The target is a DUF1801 domain-containing protein from Gammaproteobacteria.

Target sequence: MSNNRINSLLEDIRHQSEERYALVQALREMIASAGDDVTEEVKYGGFLFSSQRDFAGVFSYTRHVSVELSEGARLDDPHNVLEGGGKHRRHIKLQSLADIEQKQVGEYVRAAYRHQS

Starting nanobody, numbered sequentially along the chain: QVQLVESGGGLVQAGGSLRLSCAASGSNAFLRAAGWYRQAPGKQRELVAAIGSFGFTYYADSVKGRFTISRGNAKNTVYLQMNSLSVEDTAVYYCAARTELVVGPLTNEGIFSYWGQGTQVTVSS

A model of the two together, with the target as the first chain:
């Protein structure tokens, strides 16, 4: 059930952009490896990740991919990459695979995972 | 095809340390994830530690704080630093790795496509 929706959304993204597809896949790989209790579902047009609760999401837009951090407002932002003005959510915008390392996305994902557990 | 070769095993006294190495060779030997498994006599093989493509790690509870997994800069070598060893750590240690993208937790043995032959670690009392 959830694998069908995941595969369907992946196919839609790939049809639009091979580059964004590769970026989405790398981010999904990263976030799923944050803990052994991480689950994934398609929600709100993206890939939402949870363990105790939702902590991260991957969303493909026309010209970029975003990693959303569900409680990102509570995280430190030492590299000044968090965007958004809401009460809870923050996101990191990515244009390419190189941005994953350049913007230290793994550090924020690890912090988000630890915060919700 | 990728080949994994473990080294650094041997005999060590309890309380001692060993560093295991796992070197990948062959075409496309860039490791996206790697892990160390061990199997003691009469026991099932168990995951000891794993490291993902972006540096996230897993450790079994029995080794937390004593063992450290790391990866070489070229991402074709994986290490296991084993400190404060006890007789319960005696086992054959196997390196496992993957080079393809697979979405899943590091504890899922099925994500690893390549396995080494194993290296013996023996801890004497």
């Amino acid at each position: 059930m959830s694998n069908n929706r995941i595969n369907s959304l992946l196919e839609d993204i790939r049809h639009q952009s091979e580059e964004r597809y590769a970026l989405v896949q790398a981010l999904r790989e990263m976030i799923a490896s944050a803990g052994d209790d991480v689950t994934e579902e398609v929600k709100y047009g993206g890939f939402l990740f949870s363990s105790q609760r939702d902590f991260a999401g991957v969303f493909s837009y026309t010209r970029h991919v975003s990693v959303e951090l569900s409680e990102g407002a509570r995280l430190d932002d030492p590299h000044n990459v968090l965007e958004g003005g809401g009460k809870h959510r923050r996101h990191i915008k990515l244009q390419s695979l190189a941005d994953i390392e350049q913007k230290q996305v793994g550090e924020y994902v690890r912090a988000a995972y630890r915060h919700q557990s | 095809q990728v080949q994994l070769v473990e080294s650094g095993g041997g005999l060590v006294q309890a309380g001692g340390s060993l560093r295991l190495s796992c070197a990948a060779s062959g075409s496309n030997a860039f490791l996206r994830a790697a892990g160390w498994y061990r199997q003691a006599p009469g026991k099932q093989r168990e995951l000891v530690a794993a490291i993902g493509s972006f540096g996230f790690t897993y450790y079994a509870d029995s080794v937390k704080g004593r063992f450290t997994i790391s990866r070489g800069n070229a991402k074709n070598t994986v290490y296991l630093q084993m400190n404060s060893l006890s007789v319960e750590d005696t086992a054959v240690y196997y390196c496992a790795a993957r080079t393809e993208l697979v979405v899943g937790p590091l504890t899922n043995e099925g994500i690893f496509s390549y396995w080494g032959q194993g290296t013996q670690v023996t801890v004497s009392s």

All structures and binding effects here are predictions rather than measurements, and they may be mistaken.

## Round 1: L101N/V102R

In the binder's CDR3, Leu101 lay against target Gln25 and Glu29, while Val102 only grazed Glu29. L101N/V102R was predicted to weaken binding and was dropped. Neither new residue held a steady contact, the binder shifted, and its Arg32 and Ser53 lost their bonds to target Glu29. Removing the leucine's packing may have loosened the loop.

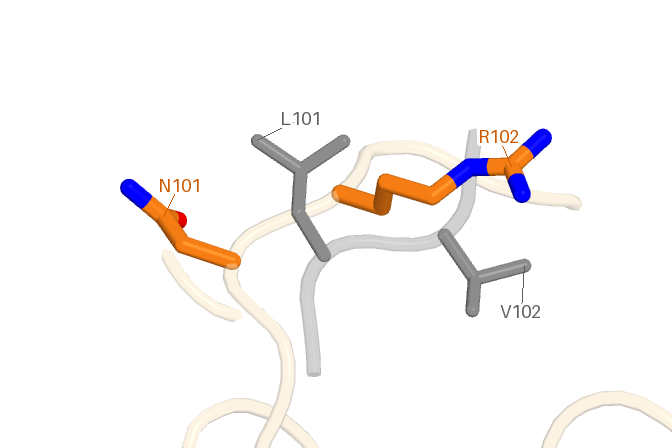
L101N/V102R, with the old binder laid onto the new pose, old side chains in gray and new ones in orange; target residues, otherwise blue, are too distant to appear. The close-ups each come from a single predicted structure, whose polar contacts are dashed; the description keeps to bonds found in a majority of the models.

## Round 2: T107S

Binder Thr107 rested on Asp36, in a target loop. T107S scored above the start and became the working design. The serine only brushed Asp36, but binder Tyr58 now packed against that aspartate. Losing a methyl group may have let the neighbouring residues settle closer.

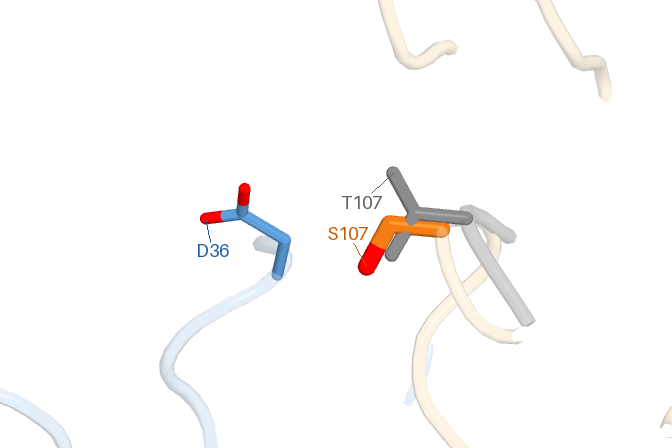
T107S beside target Asp36.

## Round 3: F56W/V102N

Phe56 in CDR2 sat among the target's helical residues Met30, Ser33, Ala34, Gly106, Val109 and Arg110, and binder Val102 skimmed target Glu29. F56W/V102N brought a large predicted loss and was discarded. No reliable binding pose emerged. Tryptophan may be too bulky for this pocket, although the asparagine could have contributed.

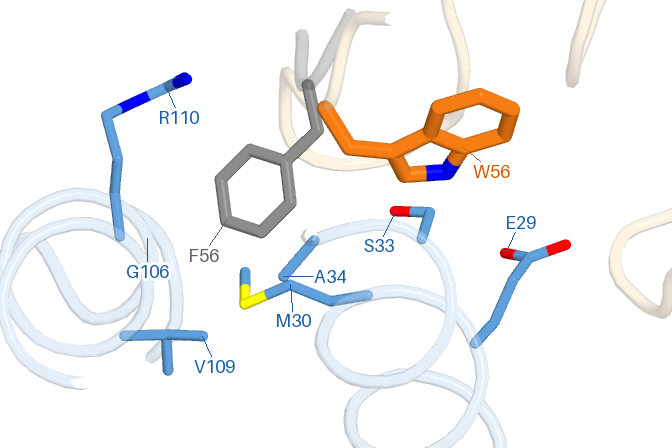
F56W laid onto the earlier pose, among target residues including Met30, Ala34, Val109 and Arg110.

## Round 4: F56D/P105M

This pair replaced the same pocket-filling Phe56 along with CDR3's Pro105, which lightly touched target Ala32, Gly35 and Asp36. The variant scored far below the working design and could not be placed with confidence. Burying a charged aspartate in a largely nonpolar pocket was a likely cause, though it was not tested alone.

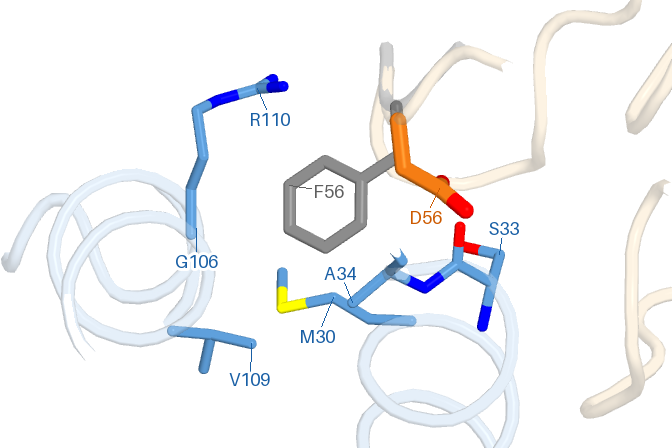
F56D laid onto the earlier pose, with target Met30, Ser33, Ala34, Gly106, Val109 and Arg110.

## Round 5: Y58K/G104A

Tyr58 in CDR2 leaned on target Asp36, and Gly104 in CDR3 had marginal contact with target Ala32 and Ser33. Y58K/G104A was predicted to strengthen binding, and both changes were kept. Lys58 formed a salt bridge with Asp36, Ala104 stayed marginal, and binder Val102 gained a backbone hydrogen bond to target Glu29. Charge pairing, a stiffer CDR3 or both could explain the gain.

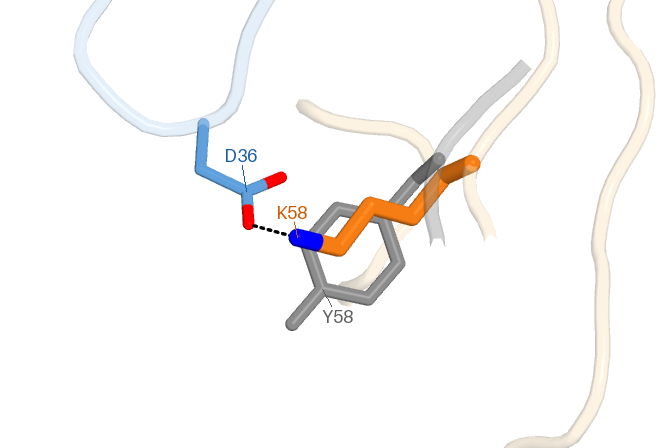
Y58K beside target Asp36.

## Round 6: R32F

Arg32 in CDR1 made a salt bridge with target Glu29. With R32F the modelled interface deteriorated sharply, so the arginine stayed. Phenylalanine scarcely reached Glu29, binder Val102 lost its hydrogen bond there, and binder Pro105 no longer packed on target Asp36. The salt bridge appeared to help seat CDR3 as well.

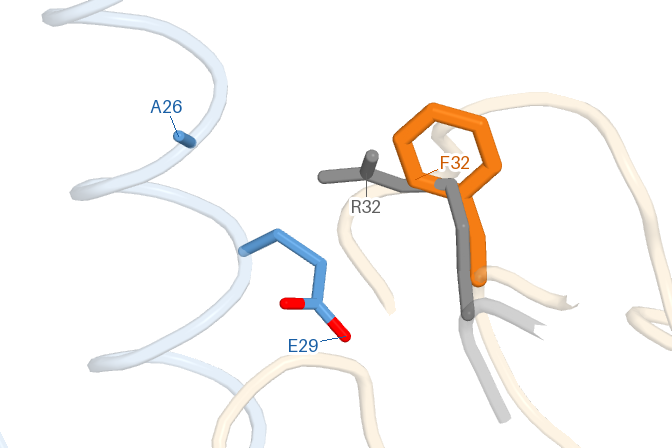
R32F near target Ala26 and Glu29.

## Round 7: L101R/P105S

Binder Leu101 covered target Gln25 and Glu29, and binder Pro105 sat against target Asp36. L101R/P105S was predicted to impair binding severely and was rejected. Arg101 kept the packing, extended it to target Ala26 and paired with Glu29, while Ser105 hydrogen-bonded to Asp36. However, Glu29 lost its bonds to binder Arg98 and Val102, so the new arginine may simply have displaced better-placed partners.

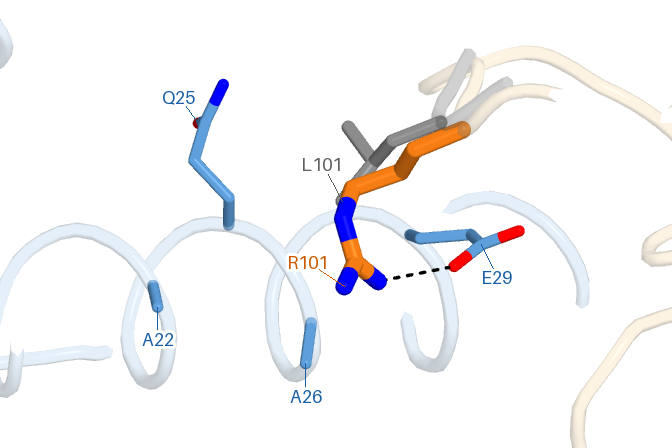
L101R with target Ala22, Gln25, Ala26 and Glu29.

## Round 8: L101I

Binder Leu101, still against target Gln25 and Glu29, was next changed alone. L101I scored about level with the working design and was not adopted. Isoleucine packed on the same residues, suggesting that aliphatic bulk mattered more here than the exact branching.

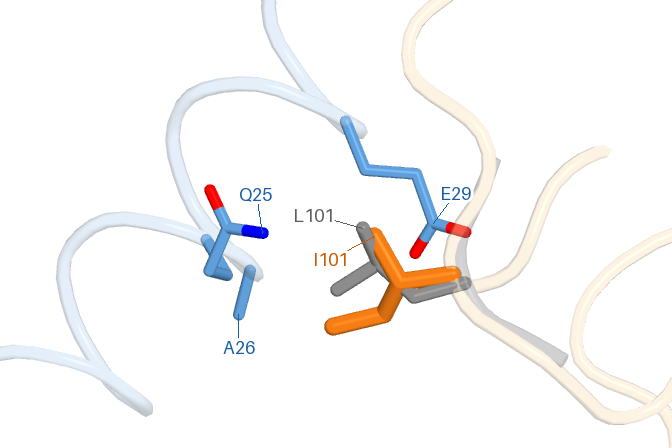
L101I with target Gln25, Ala26 and Glu29.

## Round 9: S53M/F56M

In CDR2, Ser53 hydrogen-bonded to target Glu29, and Phe56 filled the pocket around target Met30 and Val109. The modelled interface improved with S53M/F56M, which joined the working design. Met53 gave up the hydrogen bond and only grazed Glu29 and Met30. Met56 kept all of the phenylalanine's partners, and binder Gly55 gained a backbone hydrogen bond to target Arg110. A flexible methionine in the pocket may have let the loop sit better, but neither change was isolated.

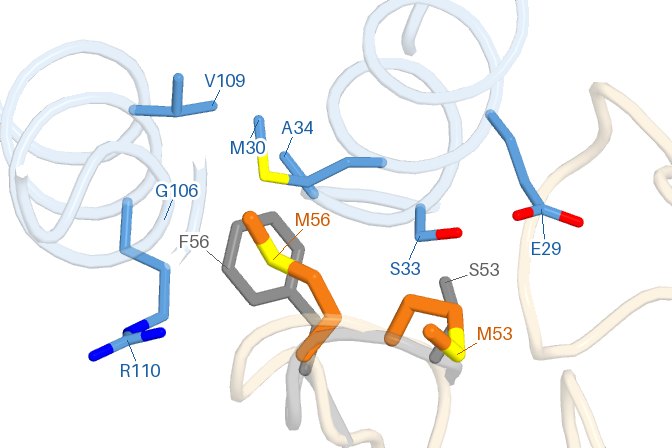
S53M/F56M among target residues including Glu29, Met30, Val109 and Arg110.

## Round 10: R32Y/M56F

Binder Arg32 was paired with target Glu29, and binder Met56 occupied the pocket. R32Y/M56F gave a large predicted loss, leaving no dependable pose, and was dropped. Phenylalanine had fitted at position 56 earlier, whereas an aromatic at 32 had already fared badly, so removing the salt bridge was the likelier cause.

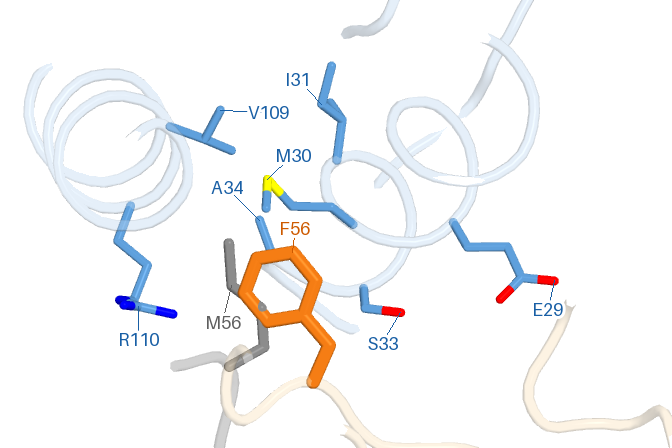
M56F among target residues including Met30, Ser33, Ala34 and Val109.

## Round 11: G52N/M53I

Binder Gly52 had no lasting contact, and its neighbour Met53 only skimmed target Glu29 and Met30. G52N/M53I left predicted binding essentially unchanged and was not kept. Asn52 hydrogen-bonded to target Ser33, while Ile53 found no steady partner. Binder Phe54 gained packing on target Ala26 and Glu29, but binder Met56 lost touch with Met30. These effects may have cancelled.

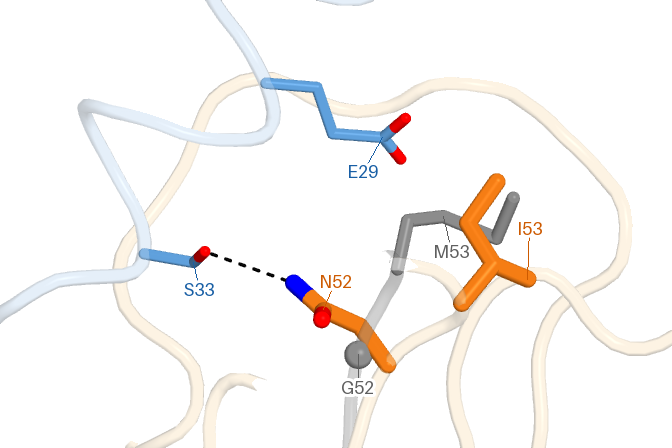
G52N/M53I with target Glu29 and Ser33.

## Round 12: F54V

Phe54 in CDR2 packed against target Met30, Ile100 and Glu101, and its backbone hydrogen-bonded to target Arg110. F54V was predicted to weaken binding greatly and was rejected. The binder no longer had a well-defined position on the target. Valine is also hydrophobic, but it was probably too short to span the helices as the ring did.

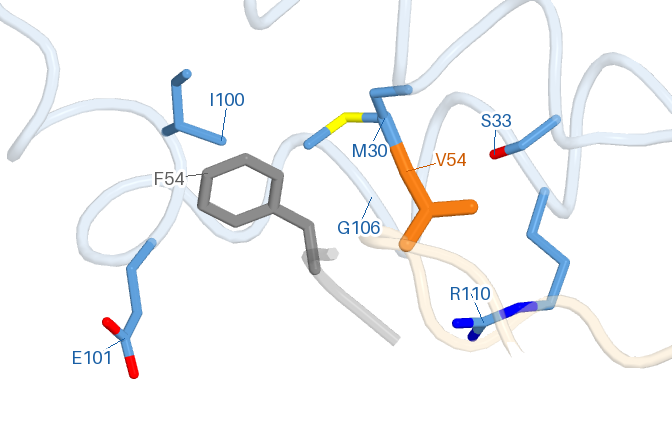
F54V among target residues including Met30, Ile100, Glu101 and Arg110.

## Round 13: V103Q/A104L

In CDR3, Val103 lay on target Arg28 and Glu29, and Ala104 brushed target Ala32 and Ser33. V103Q/A104L scored far below the working design. With no trustworthy pose, contacts could not explain why. This stretch of loop may run too close to the target helix to accept longer side chains.

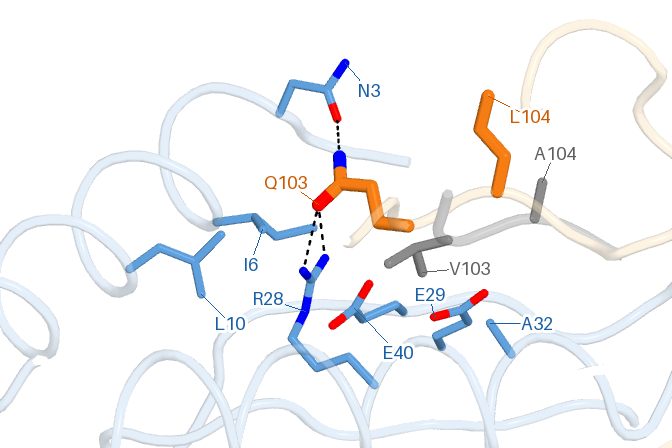
V103Q/A104L near target residues including Arg28, Glu29, Ala32 and Glu40.

## Round 14: F54D/P105V

Binder Phe54 spanned target Met30, Ile100 and Glu101, while binder Pro105 rested on target Asp36. The predicted loss from F54D/P105V was large, and the pair was discarded. No convincing pose remained. Aspartate would remove the ring's packing and bring a negative charge near Glu101, plausibly enough to explain the result whatever Val105 did.

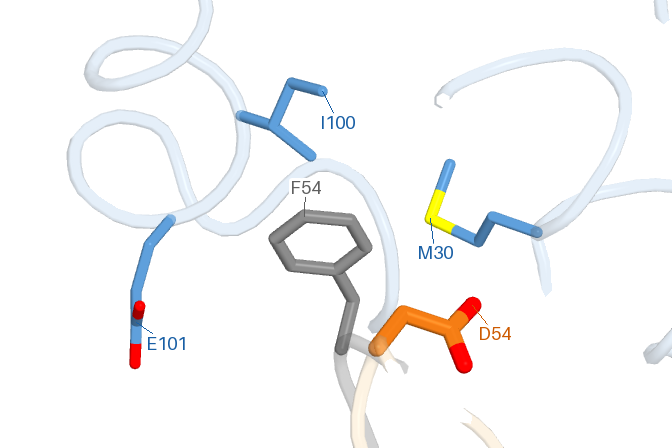
F54D laid onto the earlier pose, with target Met30, Ile100 and Glu101.

## Round 15: G55D/A104Y

Binder Gly55 made a backbone hydrogen bond to target Arg110, and binder Ala104 just reached target Ala32 and Ser33. G55D/A104Y was predicted to impair binding heavily and was dropped. The pose was too uncertain to interpret. Aspartate might have strained the CDR2 turn, or tyrosine might have crowded the target helix.

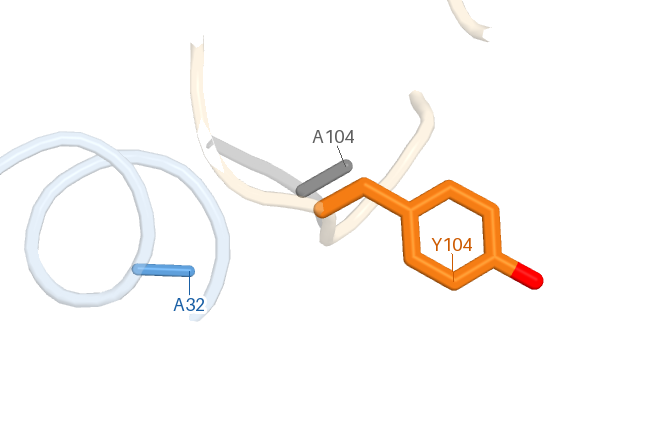
A104Y beside target Ala32.

## Round 16: G55A/L106S

Binder Gly55, bonded to target Arg110, was changed together with CDR3's Leu106, which covered target Ser33. The modelled interface deteriorated markedly, and neither change was kept. Ala55 retained the backbone bond, and Ser106 hydrogen-bonded to target Gly35 and Asp36. Meanwhile, binder Ser107 lost the hydrogen bond it had by then formed with Asp36, and binder Met56 came off Ser33. The new polar contacts may not have repaid the lost packing, though the alanine could also have carried a cost.

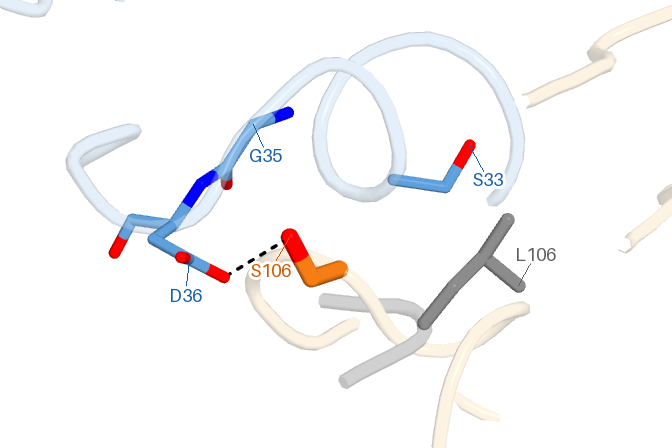
L106S with target Ser33, Gly35 and Asp36.

## Round 17: V103D/S107R

Binder Val103 sat on target Arg28 and Glu29, and binder Ser107 hydrogen-bonded to target Asp36. V103D/S107R scored far below the working design and gave no reliable pose. Each new charge had an opposite one nearby, but Asp103 might have been repelled by Glu29, and arginine may have been too large for the serine's place.

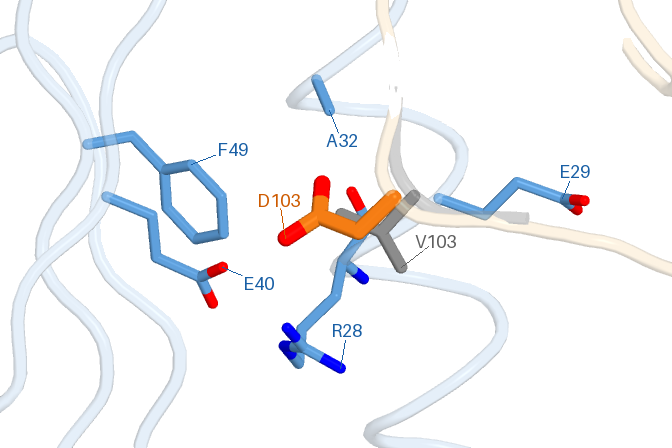
V103D laid onto the earlier pose, with target Arg28, Glu29, Ala32, Glu40 and Phe49.

## Round 18: F54V/V103I

Binder Phe54 lay across target Met30, Ile100 and Glu101, and binder Val103 touched target Arg28 and Glu29. F54V/V103I brought a steep predicted loss and was rejected. The binder could not be placed confidently. F54V alone had done the same, so this revealed little about isoleucine at 103.

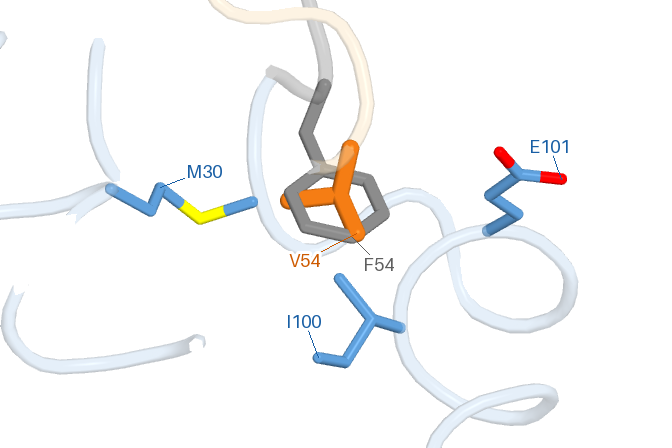
F54V with target Met30, Ile100 and Glu101.

## What the predictions favor

The best design was the working design from round 9. It carried S53M/F56M/Y58K/G104A/T107S and scored far above the start, with a confidently modelled interface.

Final sequence: QVQLVESGGGLVQAGGSLRLSCAASGSNAFLRAAGWYRQAPGKQRELVAAIGMFGMTKYADSVKGRFTISRGNAKNTVYLQMNSLSVEDTAVYYCAARTELVVAPLSNEGIFSYWGQGTQVTVSS

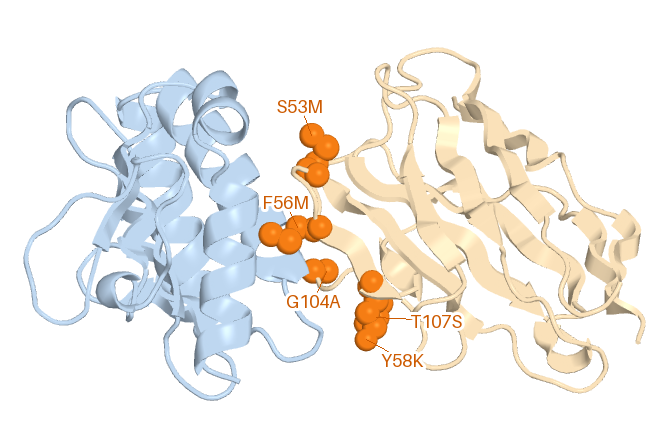
The final complex, with the target in pale blue, the binder in pale orange and side chains that differ from the start as orange spheres.

The predictions favor a hydrophobic CDR2 against the target's helices. That means a large ring at binder position 54, over target Met30 and Ile100, and methionine or phenylalanine at 56 in the adjoining pocket. Between them, Gly55 offers its backbone to target Arg110.

They also favor positive partners for the target's acidic residues: binder Arg32 and Arg98 for Glu29, and binder Lys58, supported by a small Ser107, for Asp36. Elsewhere in CDR3, they prefer modest nonpolar side chains, with leucine or isoleucine at 101, alongside Val103, Ala104, Pro105 and Leu106, and with Val102's backbone bonded to target Glu29. Binder positions 52 and 53 appear more tolerant.

The clearest things to avoid are an aromatic in place of binder Arg32 and a small side chain in place of Phe54. Paired changes also argue, less directly, against aspartate at 54 to 56, tryptophan at 56, polar residues at 103, bulk at 104 or 107, and new polar contacts that displace existing ones.